Engineer: The target is an ACT domain-containing protein from Bacillota, and the site spans several of its helices and strands.

Target sequence: MKNRIQKIDAFRITIERRKLARDEKSVQKIFKVLEECGIPCECMAINIDWLAIVMREEERWKVKRFVEQLNRELSNTDICINGKIVLLYLENGQMTSRRIGMLISSLAIQDVDIVMQRYIRCEDRLVIGTSVEDAGRAQEIIREVIASDYQA

Starting minibinder: GLFRRFRRLVRIFLRLEPPLRLAIRRLARRARGRRRYAAVAPYRLDGYSIRLLFVFRRDRRGRPRTRVFFILIPDDDPDDIELFTVFMYRR

Backbone model:
């Protein structure tokens, strides 16, 4: 079994609307518009008043349509296109909750700004989002943690 | 599909948000004076064993930034781990 870490260029869109997390209809509309625009969501984050969606850089050309359509369906909504991030894809890592916790903790202790994360079980794929500046170091830390854990 | 899964995660977040705010205040005191601090807390809700990883750090301007990473472990299928991120302060 081989562990490969791939780096994918991505970016973040932030959708802000008062008490968005409590407004299931508005959240449903956001996902509906994403689907209609054919935009795969790589990972996301939420707060009471906003939702952040991460998508691949190759999907950026679809953002204008997404923003225009979402503005038609939601009032009082601020949509901000944020800067570039890097997604680190780790496949076939035989992930457990303990290993994921170790990876996230090790990255945090070693000054990597983890901005997003996701696990996709059917692909055994862990996704770690970092800043562009931190991506190389994050990759090395992940490799080191996996190497030491698998020796047991 | 995807919306139903996300809606479940949001509902879990909304139910945990009040104790999360208290936990963040308490842990921020332990992080005082440190550039970076991390802590783990267990919870159980809606058929999940939930681990919260709190990460406290400061940005380049010295402003506090807290991220909470949810590791959700379904009781009926413990290998089907779900990860979810909450940003307490938007940047």
């Amino acid at each position: 079994m081989k562990n490969r870490i791939q780096k994918i260029d991505a970016f973040r869109i932030t959708i802000e609307r008062r008490k968005l997390a409590r407004d299931e209809k508005s959240v449903q509309k956001i996902f509906k518009v994403l689907e209609e625009c054919g935009i795969p969501c790589e990972c996301m984050a939420i707060n009471i008043d906003w939702l952040a969606i991460v998508m691949r850089e190759e999907e950026r050309w679809k953002v204008k349509r997404f923003v225009e359509q979402l503005n038609r369906e939601l009032s009082n909504t601020d949509i901000c296109i944020n800067g570039k991030i890097v997604l680190l894809y780790l496949e076939n890592g035989q992930m457990t909750s303990r290993r994921i916790g170790m990876l996230i903790s090790s990255l945090a202790i070693q000054d990597v700004d983890i901005v997003m994360q996701r696990y996709i079980r059917c692909e055994d794929r862990l996704v770690i989002g970092t800043s562009v500046e931190d991506a190389g170091r994050a990759q090395e830390i992940i490799r080191e943690v996996i190497a030491s854990d698998y020796q047991a | 599909g995807l919306f139903r899964r996300f809606r479940r995660l949001v509902r879990i977040f909304l139910r945990l948000e009040p104790p999360l705010r208290l936990a963040i205040r308490r842990l921020a005191r332990r992080a005082r004076g440190r550039r970076r601090y991390a802590a783990v807390a267990p919870y159980r809700l809606d058929g999940y064993s939930i681990r919260l990883l709190f990460v406290f750090r400061r940005d380049r301007r010295g402003r506090p930034r807290t991220r909470v990473f949810f590791i959700l472990i379904p009781d009926d299928d413990p290998d089907d781990i779900e990860l979810f991120t909450v940003f307490m302060y938007r940047r």

Analyst: The structures and binding outcomes here are computational estimates, and none has been measured. Each design is compared with the template, the best so far.

Engineer: What does L83E do in the binder's fourth strand?

Analyst: It comes out behind in the prediction. L83 lies against target I100, Q117, R118 and Y119, while glutamate keeps only Q117. A charge probably suits this partly hydrophobic spot poorly.

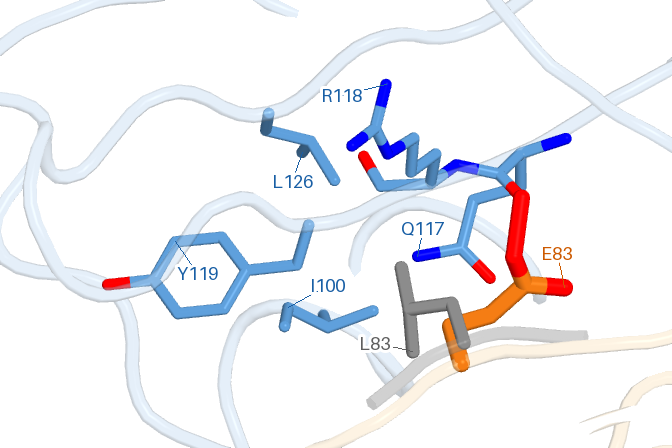
L83E near target I100, Q117 and Y119, with the old side chain gray, the new one orange and target residues blue. In every panel, a dashed line is a polar contact in that particular model; the text goes by what most predictions agree on, which may be fewer bonds.

Engineer: And F3W, L53M, F87W and Y89N together?

Analyst: The prediction is about level, so the template stays. W3 adds target E24 and M53 adds target G101, but W87 loses the packing against target A45, W50 and V115. Gains and losses may cancel.

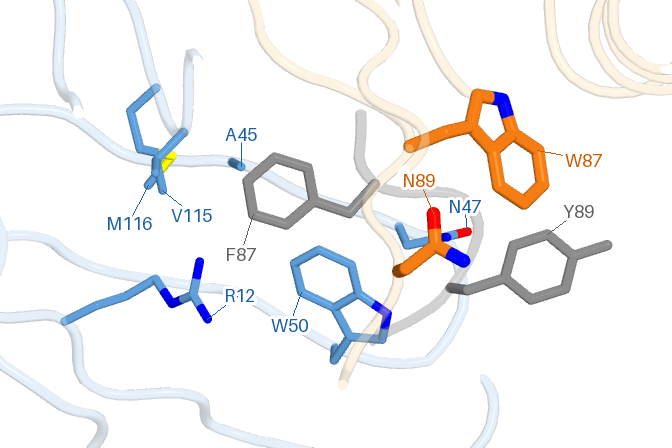
F87W and Y89N beside target A45, N47 and W50.

Engineer: What about T85F, in the fourth strand?

Analyst: That falls behind in the prediction. Phenylalanine still meets target A45, but the backbone pairing with target I46 and hydrogen bond to Q117 disappear. The ring may be too bulky for the strands to pair closely.

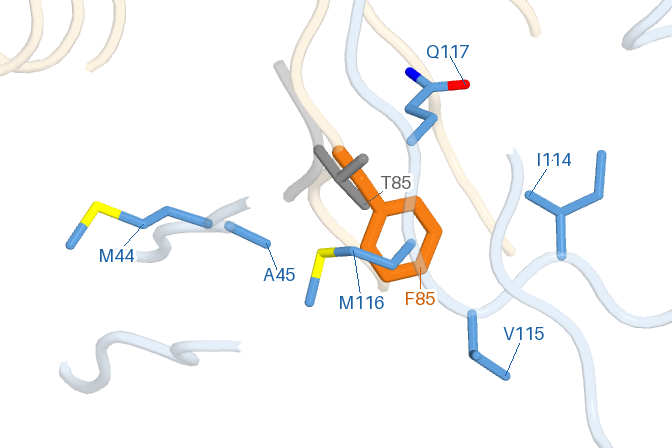
T85F among target A45, M116 and Q117.

Engineer: Further along that strand, F87Y?

Analyst: It comes out ahead in the prediction and becomes the template. The ring stays against target A45 and W50, reaches A52, and gains hydrogen bonds to R12 and the V115 backbone. Its own backbone now pairs with target I46. Tyrosine seems to satisfy polar partners while preserving aromatic packing.

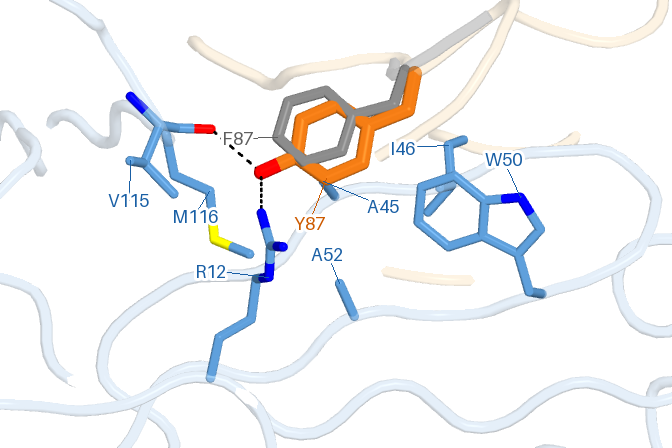
F87Y with target R12, A45, W50 and V115.

Engineer: How do R36V, R67K, F84L and R91N fare?

Analyst: They finish about even in the prediction and are dropped. K67 preserves the salt bridge to target D113, and L84 still touches target I46. V36 and N91 give up salt bridges to target D111 and E16, suggesting those pairs are dispensable here.

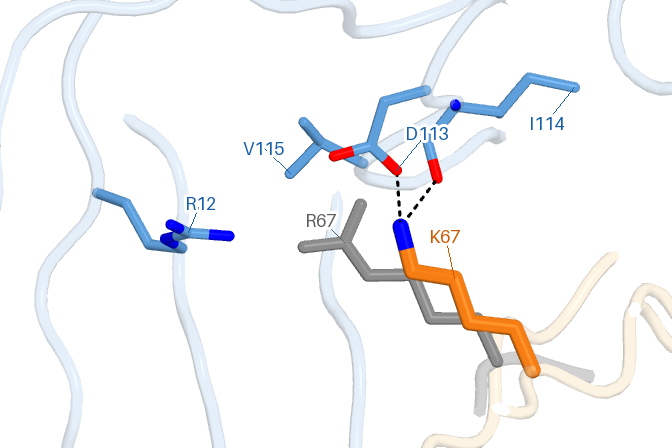
R67K near target R12, D113 and I114.

Engineer: Suppose the changes are L2G, F3E, F13M and F69I?

Analyst: The prediction puts that far behind. In the binder's helix, G2 loses the packing against target F31 and C41, while E3 puts a charge beside F31 and loses V27. M13 keeps its predecessor's partners, and I69 trades target I114 for I104. Stripping hydrophobic groups from the helix is a plausible cause, though no change is isolated.

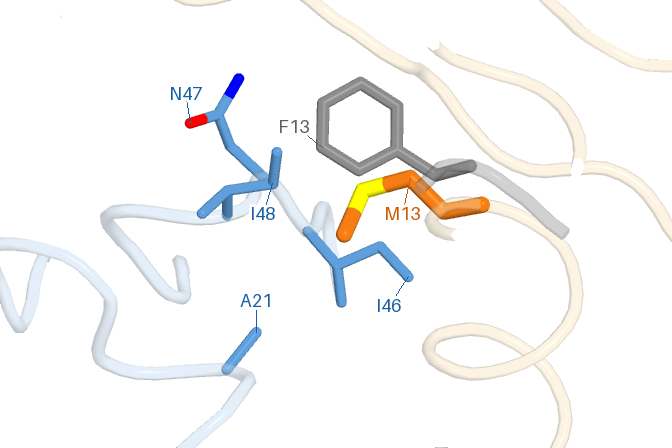
F13M beside target I46, N47 and I48.

Engineer: What of F6Q, L14F, F84V and Y87K?

Analyst: This design also lands far behind in the prediction. Q6 loses target V27, I46 and L51, and V84 only grazes target I46. K87 gives up target A45, A52 and most of tyrosine's hydrogen bonds. F14 still meets target R22, so the lost rings at the other positions seem likelier causes.

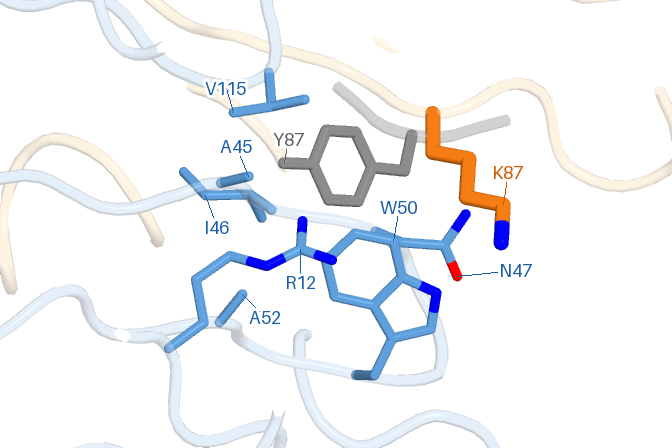
Y87K among target R12, A45, N47 and W50.

Engineer: And F3K, F6Y, Y87F and M88F?

Analyst: They come out behind in the prediction. K3 retains only target F31, and F87 lacks the hydrogen bonds to target R12 and V115; either could matter. Y6 keeps the same partners, while position 88 hardly meets the target with either side chain.

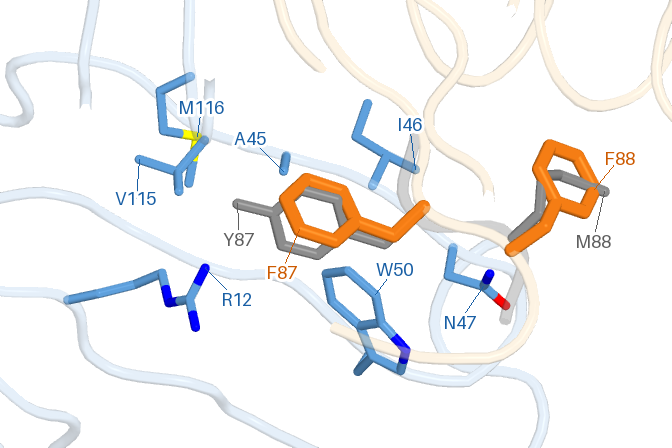
Y87F and M88F near target R12, N47 and V115.

Engineer: What happens with L2Y, E17L, L53I and F84L?

Analyst: The design moves ahead in the prediction, and all four enter the template. Y2 adds target C43 and R118, plus a hydrogen bond to the M44 backbone. L17 rests against target I48, a natural hydrophobic partner that glutamate only brushed. I53 adds target G101, and L84 preserves the old contacts. The credit belongs to the group.

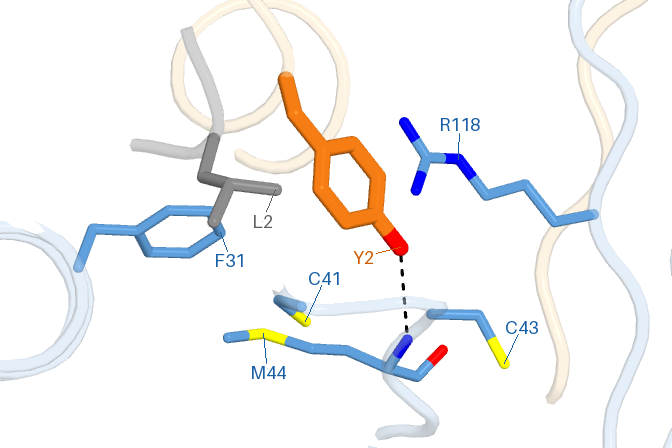
L2Y with target F31, C43, M44 and R118.

Engineer: What about D79R, in a binder loop?

Analyst: It draws about level in the prediction and isn't kept. Aspartate scarcely reaches target R121, and arginine brings a like charge near it. Perhaps the loop's flexibility or surrounding water softens the repulsion.

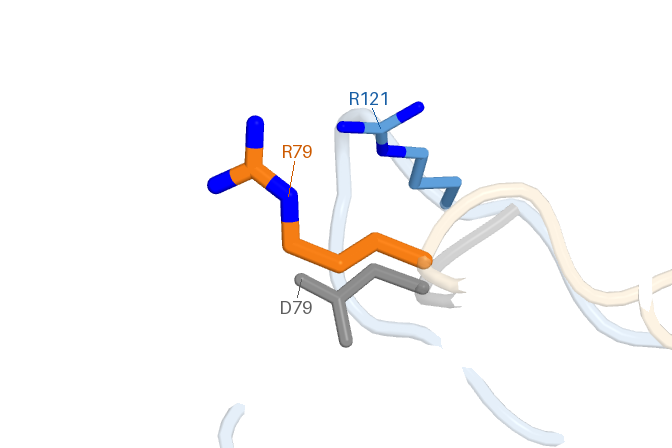
D79R beside target R121.

Engineer: Then R7L, A38V, R67K and L83T?

Analyst: That set comes out ahead in the prediction and becomes the template. Where R7 met only target E24, L7 also covers V27, Q28 and F31, while binder F3 shifts toward target L34 and E35. V38 fits against target A108 and I109. K67 keeps target D113 without arginine's close approach to the like-charged R12. T83 trades some packing for hydrogen bonds to target Q117 and the Y119 backbone. A small, neutral polar group thus seems acceptable where glutamate fared poorly, though its own contribution is unknown.

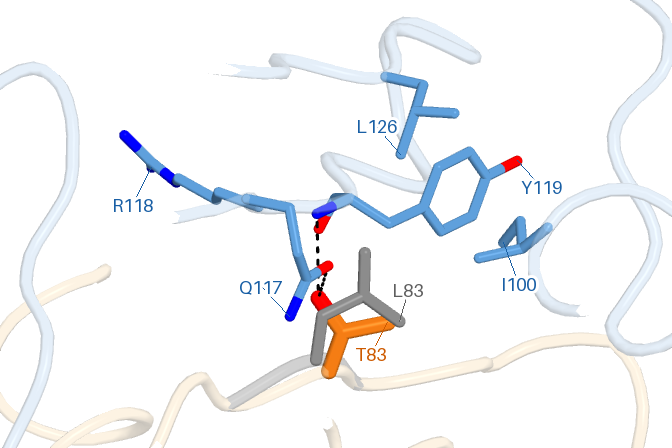
L83T among target I100, Q117 and Y119.

Engineer: How does V10A do, in the helix?

Analyst: The prediction is essentially unchanged, and valine stays. Alanine loses target A21 and barely reaches I46, but binder F6 picks up target I46, which may compensate.

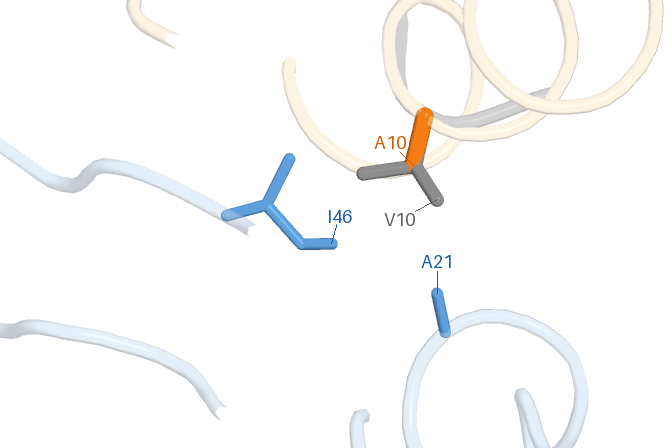
V10A near target A21 and I46.

Engineer: And Y2F, F3Y, K67R and Y87F?

Analyst: Those put the design behind in the prediction. Phenylalanine loses the hydrogen bond to target M44 at position 2, and those to target R12 and V115 at 87. Y3 bonds to target Q28 but leaves L34, E35, C41 and M44, and R67 again approaches target R12. The earlier single change at 87 suggests that hydroxyl explains part of the loss.

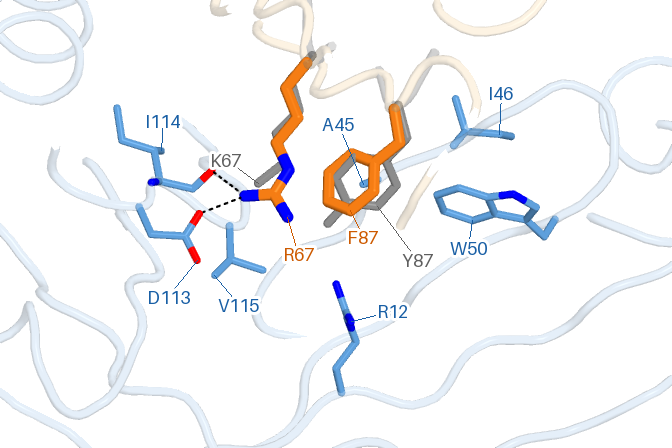
Y87F and K67R with target R12, D113 and V115.

Engineer: What about F6N, L14K, F70Y and L84A?

Analyst: In the prediction, they come out behind. N6 loses target L51, A84 loses target I46, and binder Y2 loses its bond to target M44; Y70 remains peripheral. N6 gains a hydrogen bond to target R118 and K14 a salt bridge to target E24, apparently too little compensation.

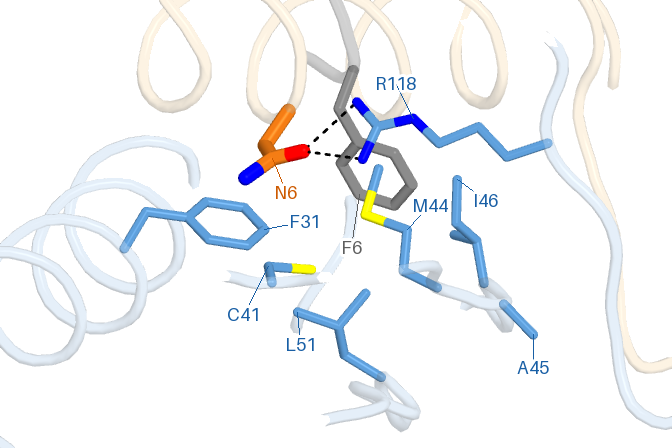
F6N among target F31, M44, L51 and R118.

Engineer: And F13I, R35S, F69E and R91F?

Analyst: They fall behind in the prediction. I13 loses target I46 and I48. E69 bonds to target Q117 but loses I114 and puts a charge against I104. F91 abandons arginine's network with target T14, E16, W50 and D78. An earlier design replaced R91 and stayed level, albeit with less of a network to lose, so the cause is uncertain.

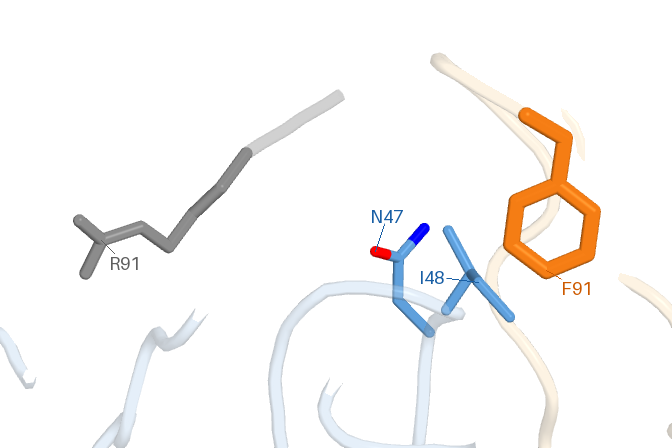
R91F, with the old binder laid onto the new pose and target N47 and I48 drawn.

Engineer: Which design is best overall?

Analyst: The one carrying L2Y, R7L, E17L, A38V, L53I, R67K, L83T, F84L and F87Y. It comes out far ahead of the start in the prediction, with a confidently modelled interface.

Final sequence: GYFRRFLRLVRIFLRLLPPLRLAIRRLARRARGRRRYVAVAPYRLDGYSIRLIFVFRRDRRGRPRTKVFFILIPDDDPDDIETLTVYMYRR

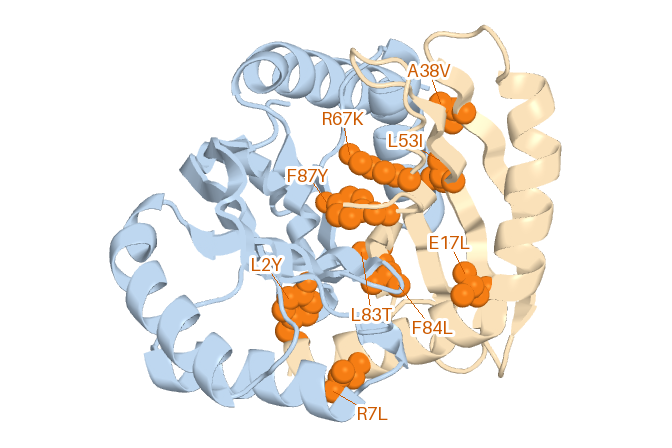
The final complex, with the target pale blue, the binder pale orange and side chains that differ from the start as orange spheres.

Engineer: So what does this target want from a binder?

Analyst: The predictions favor a binder strand paired with target I46, with threonine over phenylalanine at 85 and tyrosine at 87, packing against target W50 and bonding to R12 and V115. Single changes support both choices.

Grouped changes suggest a hydrophobic helix face, with binder Y2, F3, F6, L7, F13 and L17 covering the surface around target F31, M44, I46 and I48. On the binder's sheet, they favor nonpolar V38, I53 and F69 along the target helix bearing I104 and A108, a positive residue at 67 facing target D113, leucine or threonine at 83, and leucine or phenylalanine at 84.

The predictions argue against glutamate at 83, a ring at 85, losing the hydroxyl at 87 and, less certainly, replacing the helix's aromatic contacts with small polar or charged side chains.